Client: The target is a serine protease from an unclassified Streptomyces.

Target sequence: MLGMAGAASASEATDADRTAQVVESATGTGAVARAPGKGVSVPPSAAGAVKARTADGGSVSIGLPQTKNVPGAKAGRGTTVYPGAAPSTDLAVQATPEGGVRALAVLKDKTAPREQRYAIGLPDGTRLVKAGTGAVAAVGRDGKVLGAFAAPWAKGADGRELPTDYRIEGNVLVQSVQTTGSTAFPVVADPWYDPPRGKAGTPSSASPARARTGRSTELRAEPWPALRPSAPEP

Starting minibinder sequence: MTQAELAEALFLSPSTPEEVRELLTKLANIPDNPYADEIREYLKNDPPDSMSEQEAQKFLLDIAFEPGLTEDIEKILKAQ

Computed backbone of the complex, before any changes:
């Protein structure tokens, strides 16, 4: 029997466009790579995992906190959206110019889960270690940092940052987001994963263009503070 | 120090945005640091928000893997 799965409806495409606008406003349009970096893959549906490289040439996978295996829809400047992939929640993925990836949850209202659980696939002997800043490193058996998730952030629709933190449960990264009755929904939350790049040793990786591609020229992205870092400027 | 020890010291040990900024200030002064201009541009942002703090942490990760900087990084870490 022919299935209708895998194709976005007109309603889902409209929802994907709205979600991409919300996400890209929160992260800044310059933070999204036009194409995934080497070794990065974005899953075609929500039950797949995001993949990215580790420093030793291996890979990490990031399982999305989905409860429905919805197809991904590309929208905005390169965001892939999985509309309604969890209760009151859209999921999204962005590749970054530095060869990293953001796995994003868009919490649509107060009934969305307050914790998002990302199952992390790691090379043998690699474990997650939380840094003093709240970032989480993937540390190999020899103690080498193979890549890292930046400290968590969460932001309401009014641009206000929300309290958020990581908890590590084995190889599951759990992000909590604290909301109140005054929280402006939707709320955008991440993790953001990067491997190290190493400019001197890296042949033409996606990373070297970061400082040269308009990060400092994106003047229209405020309402943020003047600290517009958003574009991994590439 | 090994590269793994440098990455641990640079990425895992700072606890506050101020500690990260102090470390980046010193690292930007390393001669021939390929990230120096980017770091200085970041440091103009004051006060940083969570997004810019994420970018700062990425500089620490990247610098730890620059093989030509090992000795200078060790000097900075030992002076602390």
């Amino acid at each position: 029997m022919l299935g209708m799965a895998g194709a976005a409806s007109a309603s889902e495409a409209t929802d994907a466009d709205r979600t991409a606008q919300v996400v890209e406003s929160a992260t800044g349009t310059g933070a999204v790579a036009r194409a995934p970096g080497k070794g990065v893959s974005v899953p075609p549906s929500a039950a797949g995992a995001v993949k990215a490289r580790t420093a030793d040439g291996g890979s990490v996978s990031i399982g999305l906190p989905q409860t429905k295996n919805v197809p991904g829809a590309k929208a905005g400047r390169g965001t892939t959206v999985y509309p309604g992939a969890a209760p009151s929640t859209d999921l999204a993925v962005q590749a970054t110019p530095e060869g990293g990836v953001r796995a994003l949850a868009v919490l649509k209202d107060k009934t969305a889960p307050r914790e998002q659980r990302y199952a992390i696939g790691l090379p043998d002997g690699t474990r997650l270690v939380k840094a003093g800043t709240g970032a989480v490193a993937a540390v190999g058996r020899d103690g080498k940092v193979l890549g890292a998730f930046a400290a968590p952030w969460a932001k309401g629709a009014d641009g206000r940052e929300l309290p958020t933190d990581y908890r590590i449960e084995g190889n599951v990264l759990v992000q909590s987001v604290q909301t109140t009755g005054s929280t402006a929904f939707p709320v955008v939350a991440d993790p953001w994963y990067d491997p190290p790049r190493g400019k001197a040793g890296t042949p033409s990786s996606a990373s070297p263009a970061r400082a040269r591609t308009g990060r400092s020229t994106e003047l229209r992205a405020e309402p943020w503070p003047a600290l517009r870092p958003s574009a991994p400027e590439p | 120090m090994t590269q793994a020890e440098l990455a641990e010291a640079l990425f895992l040990s700072p606890s506050t945005p101020e500690e990260v900024r102090e470390l980046l200030t010193k690292l930007a002064n390393i001669p021939d640091n390929p990230y120096a201009d980017e770091i200085r541009e970041y440091l103009k942002n004051d006060p940083p928000d969570s997004m810019s703090e994420q970018e700062a942490q990425k500089f620490l990760l990247d610098i730890a893997f620059e093989p030509g900087l090992t000795e200078d990084i060790e000097k900075i870490l030992k002076a602390q």

Consultant: Every structure and effect discussed here comes from computational prediction, not measurement.

Client: Does the binder hold more strongly with methionine in place of its Phe11 and aspartate in place of its Glu55?

Consultant: No, predicted binding gets far weaker, so the starting design remains the baseline. Phe11, in the binder's first helix, rests on target Ala135, Ala137 and Ala148, while Glu55, in the fourth, lies against target Trp192. The variant cannot be placed reliably, and neither replacement can be blamed alone.

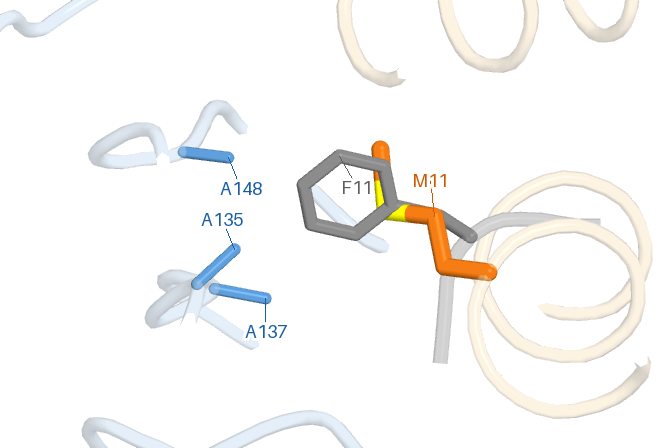
Methionine in place of Phe11, overlaid on the baseline pose, with the old side chain gray, the new one orange, and target Ala135, Ala137 and Ala148 blue. In every panel, a dashed line is a polar contact in that particular model; the description keeps to bonds found in a majority of the models.

Client: Do phenylalanine in place of Leu12 and leucine in place of Lys58 weaken the interaction?

Consultant: No, the modelled interaction tightens, and both enter the baseline. Leu12 touches only target Ala131, whereas phenylalanine also reaches Val129, Ala137 and Val139. Leu58 gives up a salt bridge to target Asp194 but adds Ala148 and Ala150 beside Trp192. The pose shifts, and broader nonpolar contact plausibly explains the pair's gain.

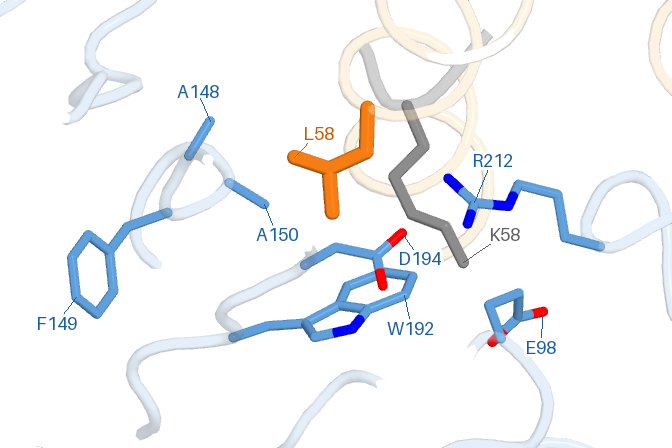
Leucine in place of Lys58, near target Ala148, Ala150, Trp192 and Asp194.

Client: Explain what tyrosines in place of Glu38 and Gln54 do to binding.

Consultant: They impair predicted binding. Position 38, in the third helix, trades a salt bridge with target Lys199 for contact with Pro208. Tyr54 lacks glutamine's hydrogen bonds to the target backbone at Ala151 and Pro152. Either polar loss could matter.

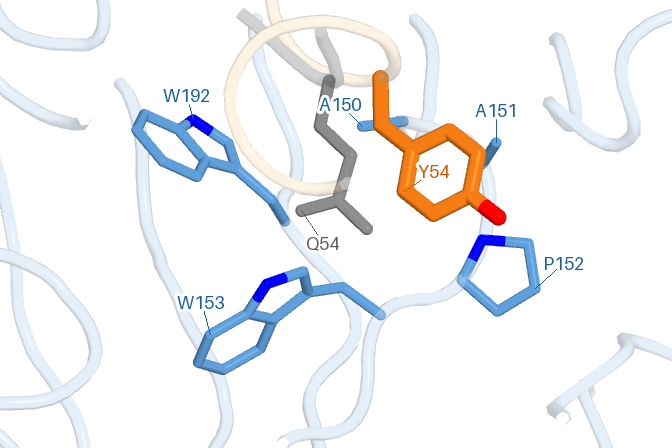
Tyrosine in place of Gln54, near target Ala151, Pro152 and Trp153.

Client: Do phenylalanine in place of Tyr35 and alanine in place of Leu58 strengthen binding?

Consultant: No, computed binding gets much weaker. Without a hydroxyl, Phe35 still touches target Arg197 and Lys199 but no longer hydrogen-bonds to their backbone. Ala58 loses leucine's steady contact with the target patch around Trp192. The two effects cannot be separated here.

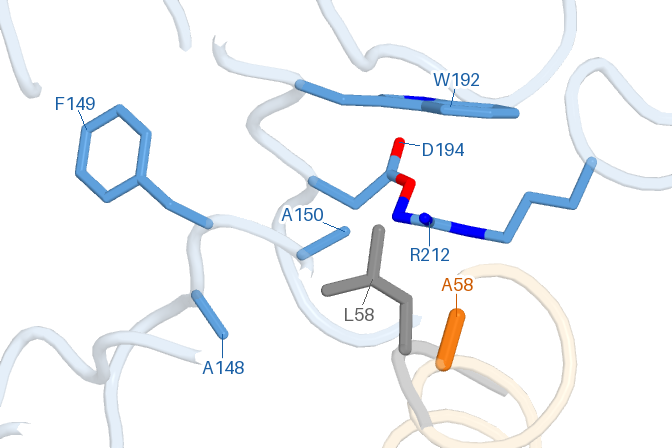
Alanine in place of Leu58, near target Ala148, Ala150 and Trp192.

Client: Does glutamine in place of Ala7 weaken the interaction?

Consultant: No, it is predicted to tighten, and this becomes the baseline. Alanine only grazes target Val145, while the longer glutamine lies against it and hydrogen-bonds to its backbone. Binder Phe12 and Pro14 also gain backbone bonds to target Gly132 and Thr133, suggesting a better seated first helix.

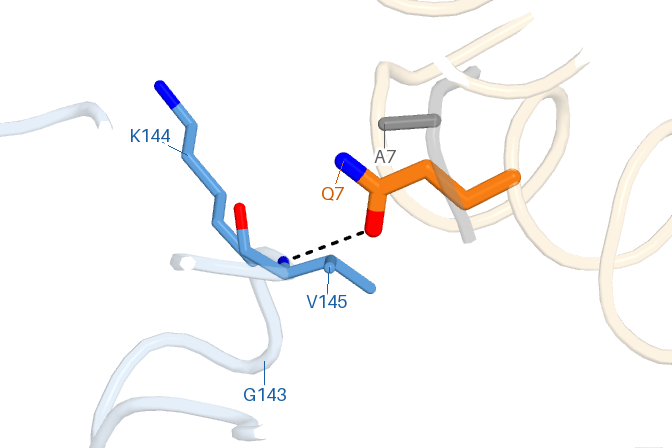
Glutamine in place of Ala7, near target Gly143, Lys144 and Val145.

Client: What does leucine in place of Phe11 do to binding?

Consultant: It greatly impairs modelled binding. The ring covers target Ala131, Ala135 and Ala148, but leucine merely brushes Ala131 and Ala137, and the backbone bonds to target Gly132 and Thr133 disappear. This alanine-rich surface seems to need a broad side chain as well as a nonpolar one.

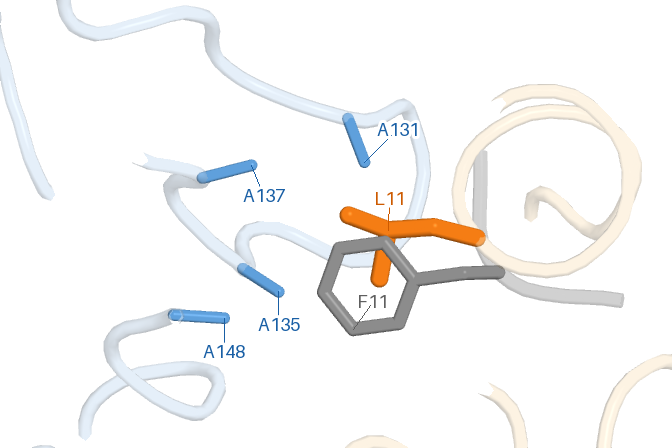
Leucine in place of Phe11, near target Ala131, Ala135, Ala137 and Ala148.

Client: Do glutamate in place of Gln54 and lysine in place of Leu58 strengthen binding?

Consultant: No, expected binding is far weaker. Both baseline residues touch target Ala150 and Trp192, and Gln54 hydrogen-bonds to the backbone of target Ala151. Two charges may suit that surface poorly, but the variant has no dependable bound structure to show it.

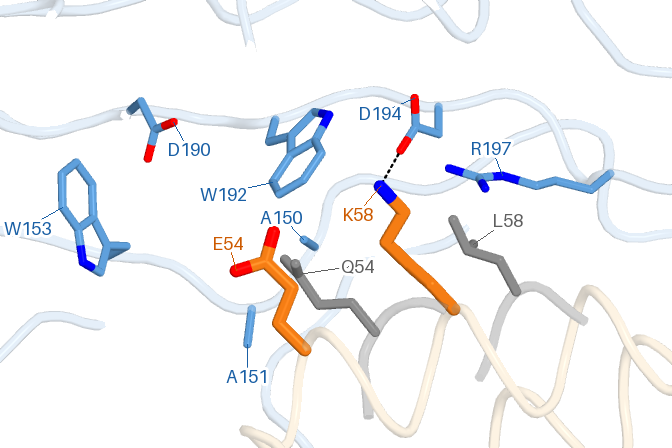
Glutamate in place of Gln54 and lysine in place of Leu58, near target Ala150, Asp190 and Trp192.

Client: Does glutamine in place of Met51 weaken the interaction?

Consultant: No, the computed interaction tightens, and Gln51 joins the baseline. Methionine, early in the fourth helix, contacts target Thr27, Trp153 and Arg215. Glutamine keeps Trp153 and adds hydrogen bonds to target Lys155 and the Ala26 backbone. Its amide apparently uses polar partners that methionine cannot.

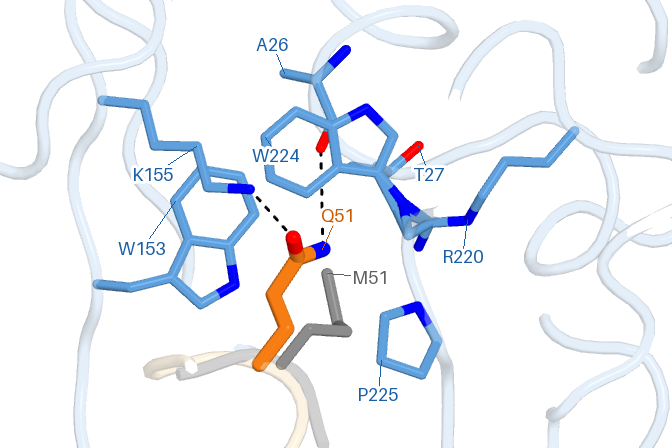
Glutamine in place of Met51, near target Ala26, Trp153 and Lys155.

Client: Explain the effect of lysine in place of Ser15 with glutamate in place of Phe65.

Consultant: Together they severely impair predicted binding. Lys15 still touches target Gly132, and Glu65 keeps target Pro196 while adding a salt bridge to Lys144. However, the binder moves and loses hydrogen bonds to target Gly143 and Lys199, which may outweigh the new bridge.

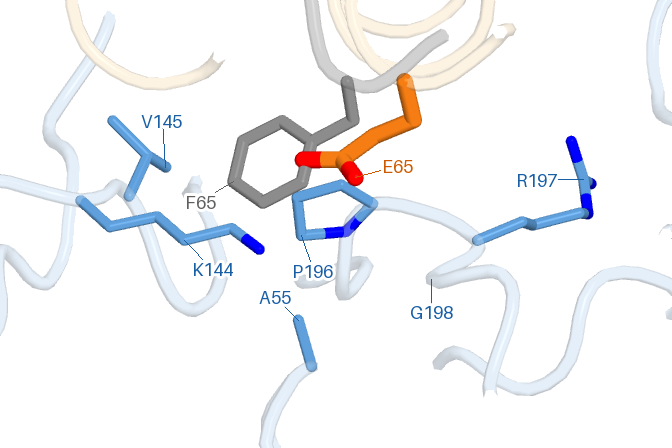
Glutamate in place of Phe65, near target Lys144 and Pro196.

Client: Does glutamate in place of Gln57 strengthen binding?

Consultant: No, modelled binding stays about the same, so the baseline keeps glutamine. Both side chains touch target Thr133 and hydrogen-bond to the Ala151 backbone. Glutamate adds a bond to Thr133 in a shifted pose, with no evident benefit.

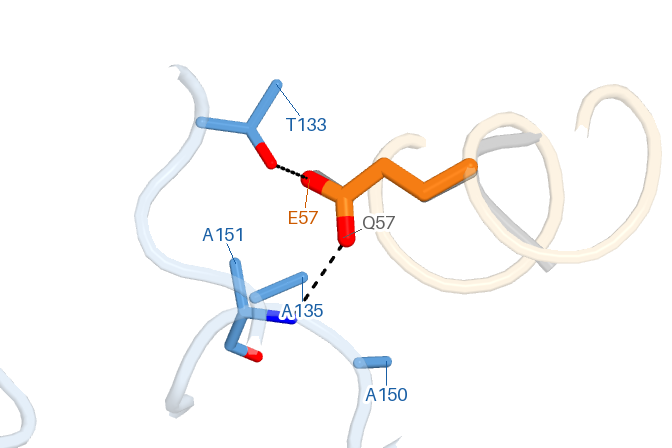
Glutamate in place of Gln57, near target Thr133 and Ala151.

Client: Does lysine in place of Ser15, by itself, weaken the interaction?

Consultant: Yes, the predicted interaction weakens sharply. Serine, in the loop after the first helix, sits against target Gly132, whereas lysine here finds no lasting partner. Binder Pro14 also loses its backbone bond to target Thr133. Both Lys15 variants fare badly, suggesting that a long, charged side chain fits this loop poorly.

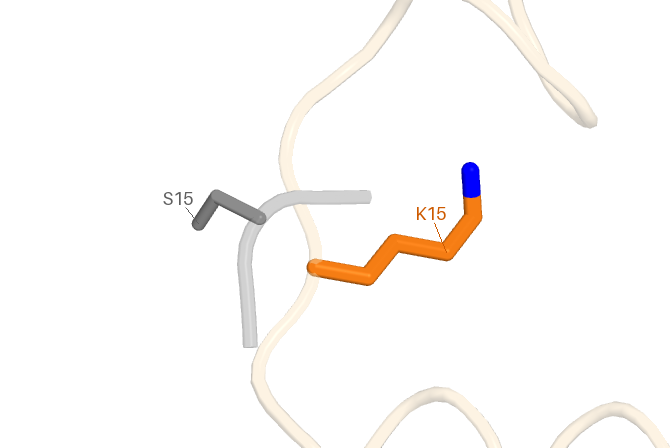
Lysine in place of Ser15, with the baseline binder overlaid on the variant's pose.

Client: What do glutamate in place of Gln57 and lysine in place of Leu58 do together?

Consultant: They greatly impair computed binding. Glu57 hydrogen-bonds to target Thr133 and Ala151, but Lys58 leaves target Ala150 and Trp192 and approaches the positively charged Arg197. Since Glu57 alone changes little, lysine is the likelier cause.

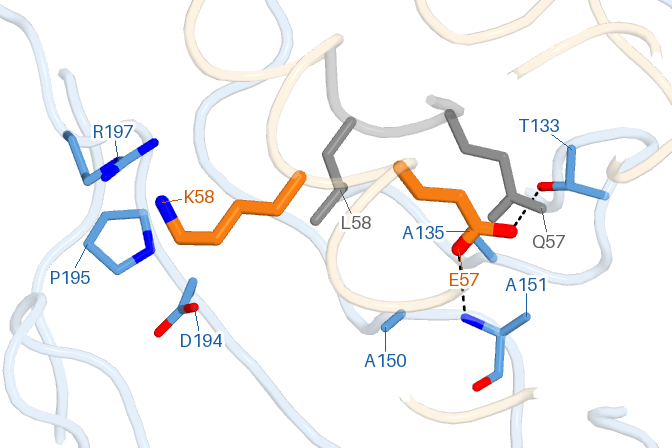
Glutamate in place of Gln57 and lysine in place of Leu58, near target Thr133, Asp194 and Arg197.

Client: Does lysine in place of Leu58 strengthen binding on its own?

Consultant: No, predicted binding gets far weaker. Lysine forms a salt bridge with target Asp194 but loses Ala150, and the repositioned binder sheds hydrogen bonds to target Gly132 and Gly143. Leucine's nonpolar fit appears to be worth more than the charge pair.

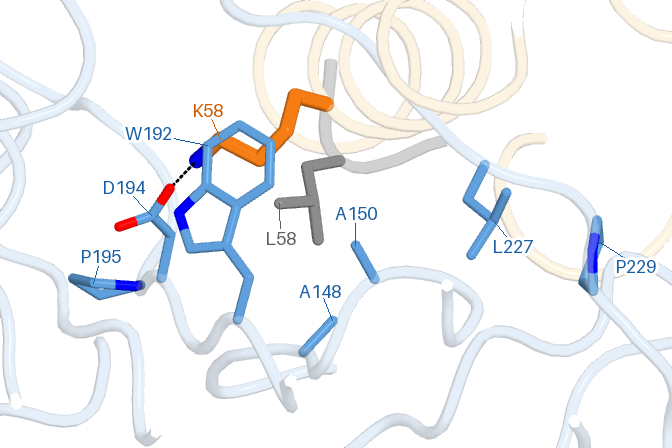
Lysine in place of Leu58, near target Ala150, Trp192 and Asp194.

Client: Do lysine in place of Gln7 and tyrosine in place of Phe65 weaken the interaction?

Consultant: Yes, the modelled interaction is much weaker. Lys7 forfeits glutamine's bonds to the target backbone and brings a positive charge beside target Lys144. Tyr65 keeps target Pro196, touches more of its surroundings and hydrogen-bonds to the Val145 backbone. The contacts point toward Lys7, although neither replacement is isolated.

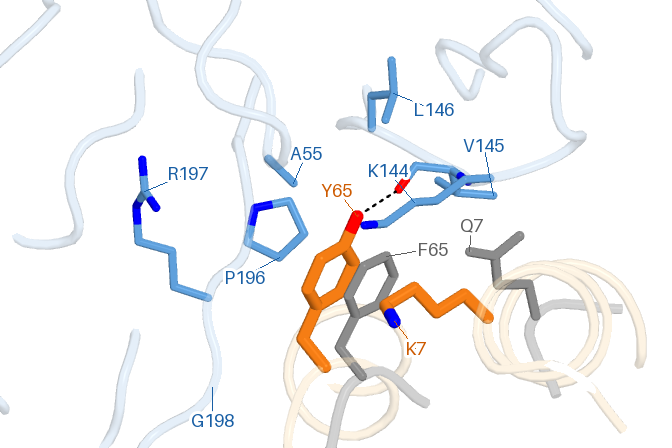
Lysine in place of Gln7 and tyrosine in place of Phe65, near target Lys144, Val145 and Pro196.

Client: Explain what glutamate in place of Asp49 does.

Consultant: It severely impairs expected binding. This loop residue goes from skimming target Glu161 to skimming Ser216. The pose changes, and distant bonds to target Gly132 and Gly143 vanish, but the local contacts do not explain so large an effect.

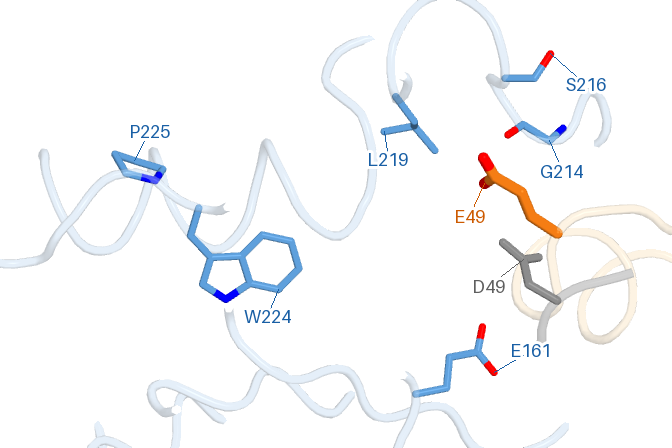
Glutamate in place of Asp49, near target Glu161 and Ser216.

Client: Does methionine in place of Ala64 strengthen binding?

Consultant: No, computed binding is essentially unchanged, and alanine stays. Methionine reaches target Val145, where alanine has no steady contact, and binder Asp62 gains a salt bridge to target Arg197. Binder Tyr35 and Glu38 lose their hold on target Lys199, perhaps cancelling those gains.

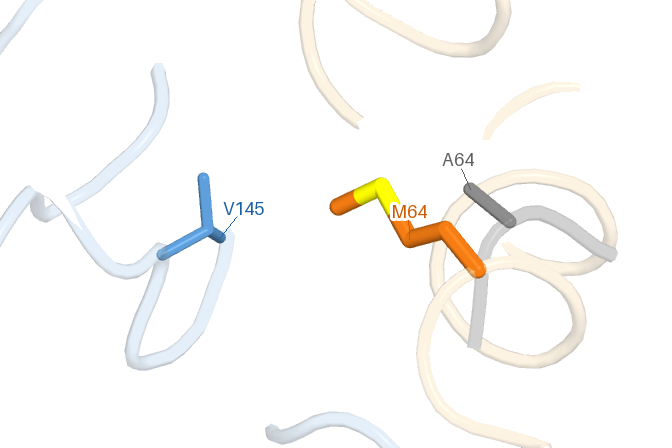
Methionine in place of Ala64, near target Val145.

Client: Does alanine in place of Gln7 weaken the interaction?

Consultant: Yes, the predicted interaction weakens greatly. Alanine hardly reaches target Val145 and cannot reproduce glutamine's hydrogen bonds to it and Gly143. The backbone bonds to target Gly132 and Thr133 go too, supporting the idea that Gln7 positions the first helix.

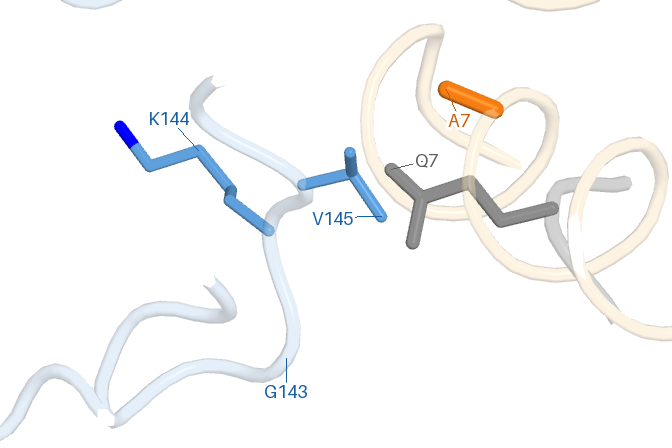
Alanine in place of Gln7, near target Gly143, Lys144 and Val145.

Client: What do methionines in place of Asp49 and Gln54 do to binding?

Consultant: They drastically impair modelled binding, leaving no trustworthy pose. Asp49 has only a glancing contact with target Glu161, but Gln54 hydrogen-bonds to target Ala151, Trp153 and Asp190. Losing that amide is a plausible cause, though position 49 is also sensitive by itself.

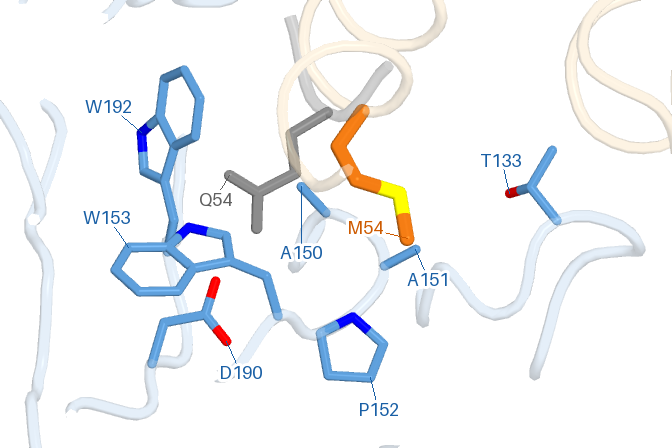
Methionine in place of Gln54, overlaid on the baseline pose near target Ala151, Trp153 and Asp190.

Client: Which design is best overall?

Consultant: The baseline carrying Gln7, Phe12, Gln51 and Leu58, which is predicted to bind far better than the starting design.

Its sequence: MTQAELQEALFFSPSTPEEVRELLTKLANIPDNPYADEIREYLKNDPPDSQSEQEAQLFLLDIAFEPGLTEDIEKILKAQ

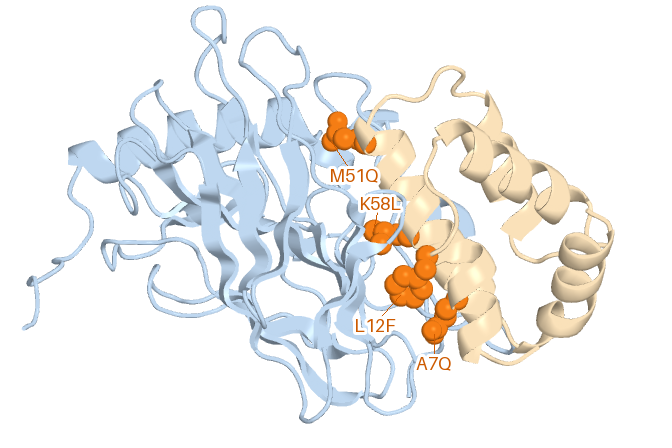
The whole final complex, with the target pale blue, the binder pale orange and the side chains that differ from the start as orange spheres.

Client: What does this target want from a binder?

Consultant: The predictions favor nonpolar contact flanked by hydrogen-bonding amides, mainly on two binder helices. On the first, they favor glutamine at 7, reaching the target backbone at Gly143 and Val145, and a broad ring at 11 over the target's alanines. Phe12 extends that contact, although its benefit is never isolated.

On the fourth helix, they favor glutamine at 51, bonding to target Ala26 and Lys155, and leucine at 58, against target Ala150 and Trp192. Binder Gln54 and Phe65 look worth keeping, as do Tyr35 and Glu38 on the third helix beside target Lys199, though that evidence comes from paired replacements. Glutamate at 57 and methionine at 64 are tolerated without gain.

The predictions disfavor alanine at binder position 7, leucine at 11, lysine at 15 or 58, and even the conservative glutamate at 49. They also argue against accepting a new salt bridge at the cost of nonpolar fit or hydrogen bonds to the target's backbone.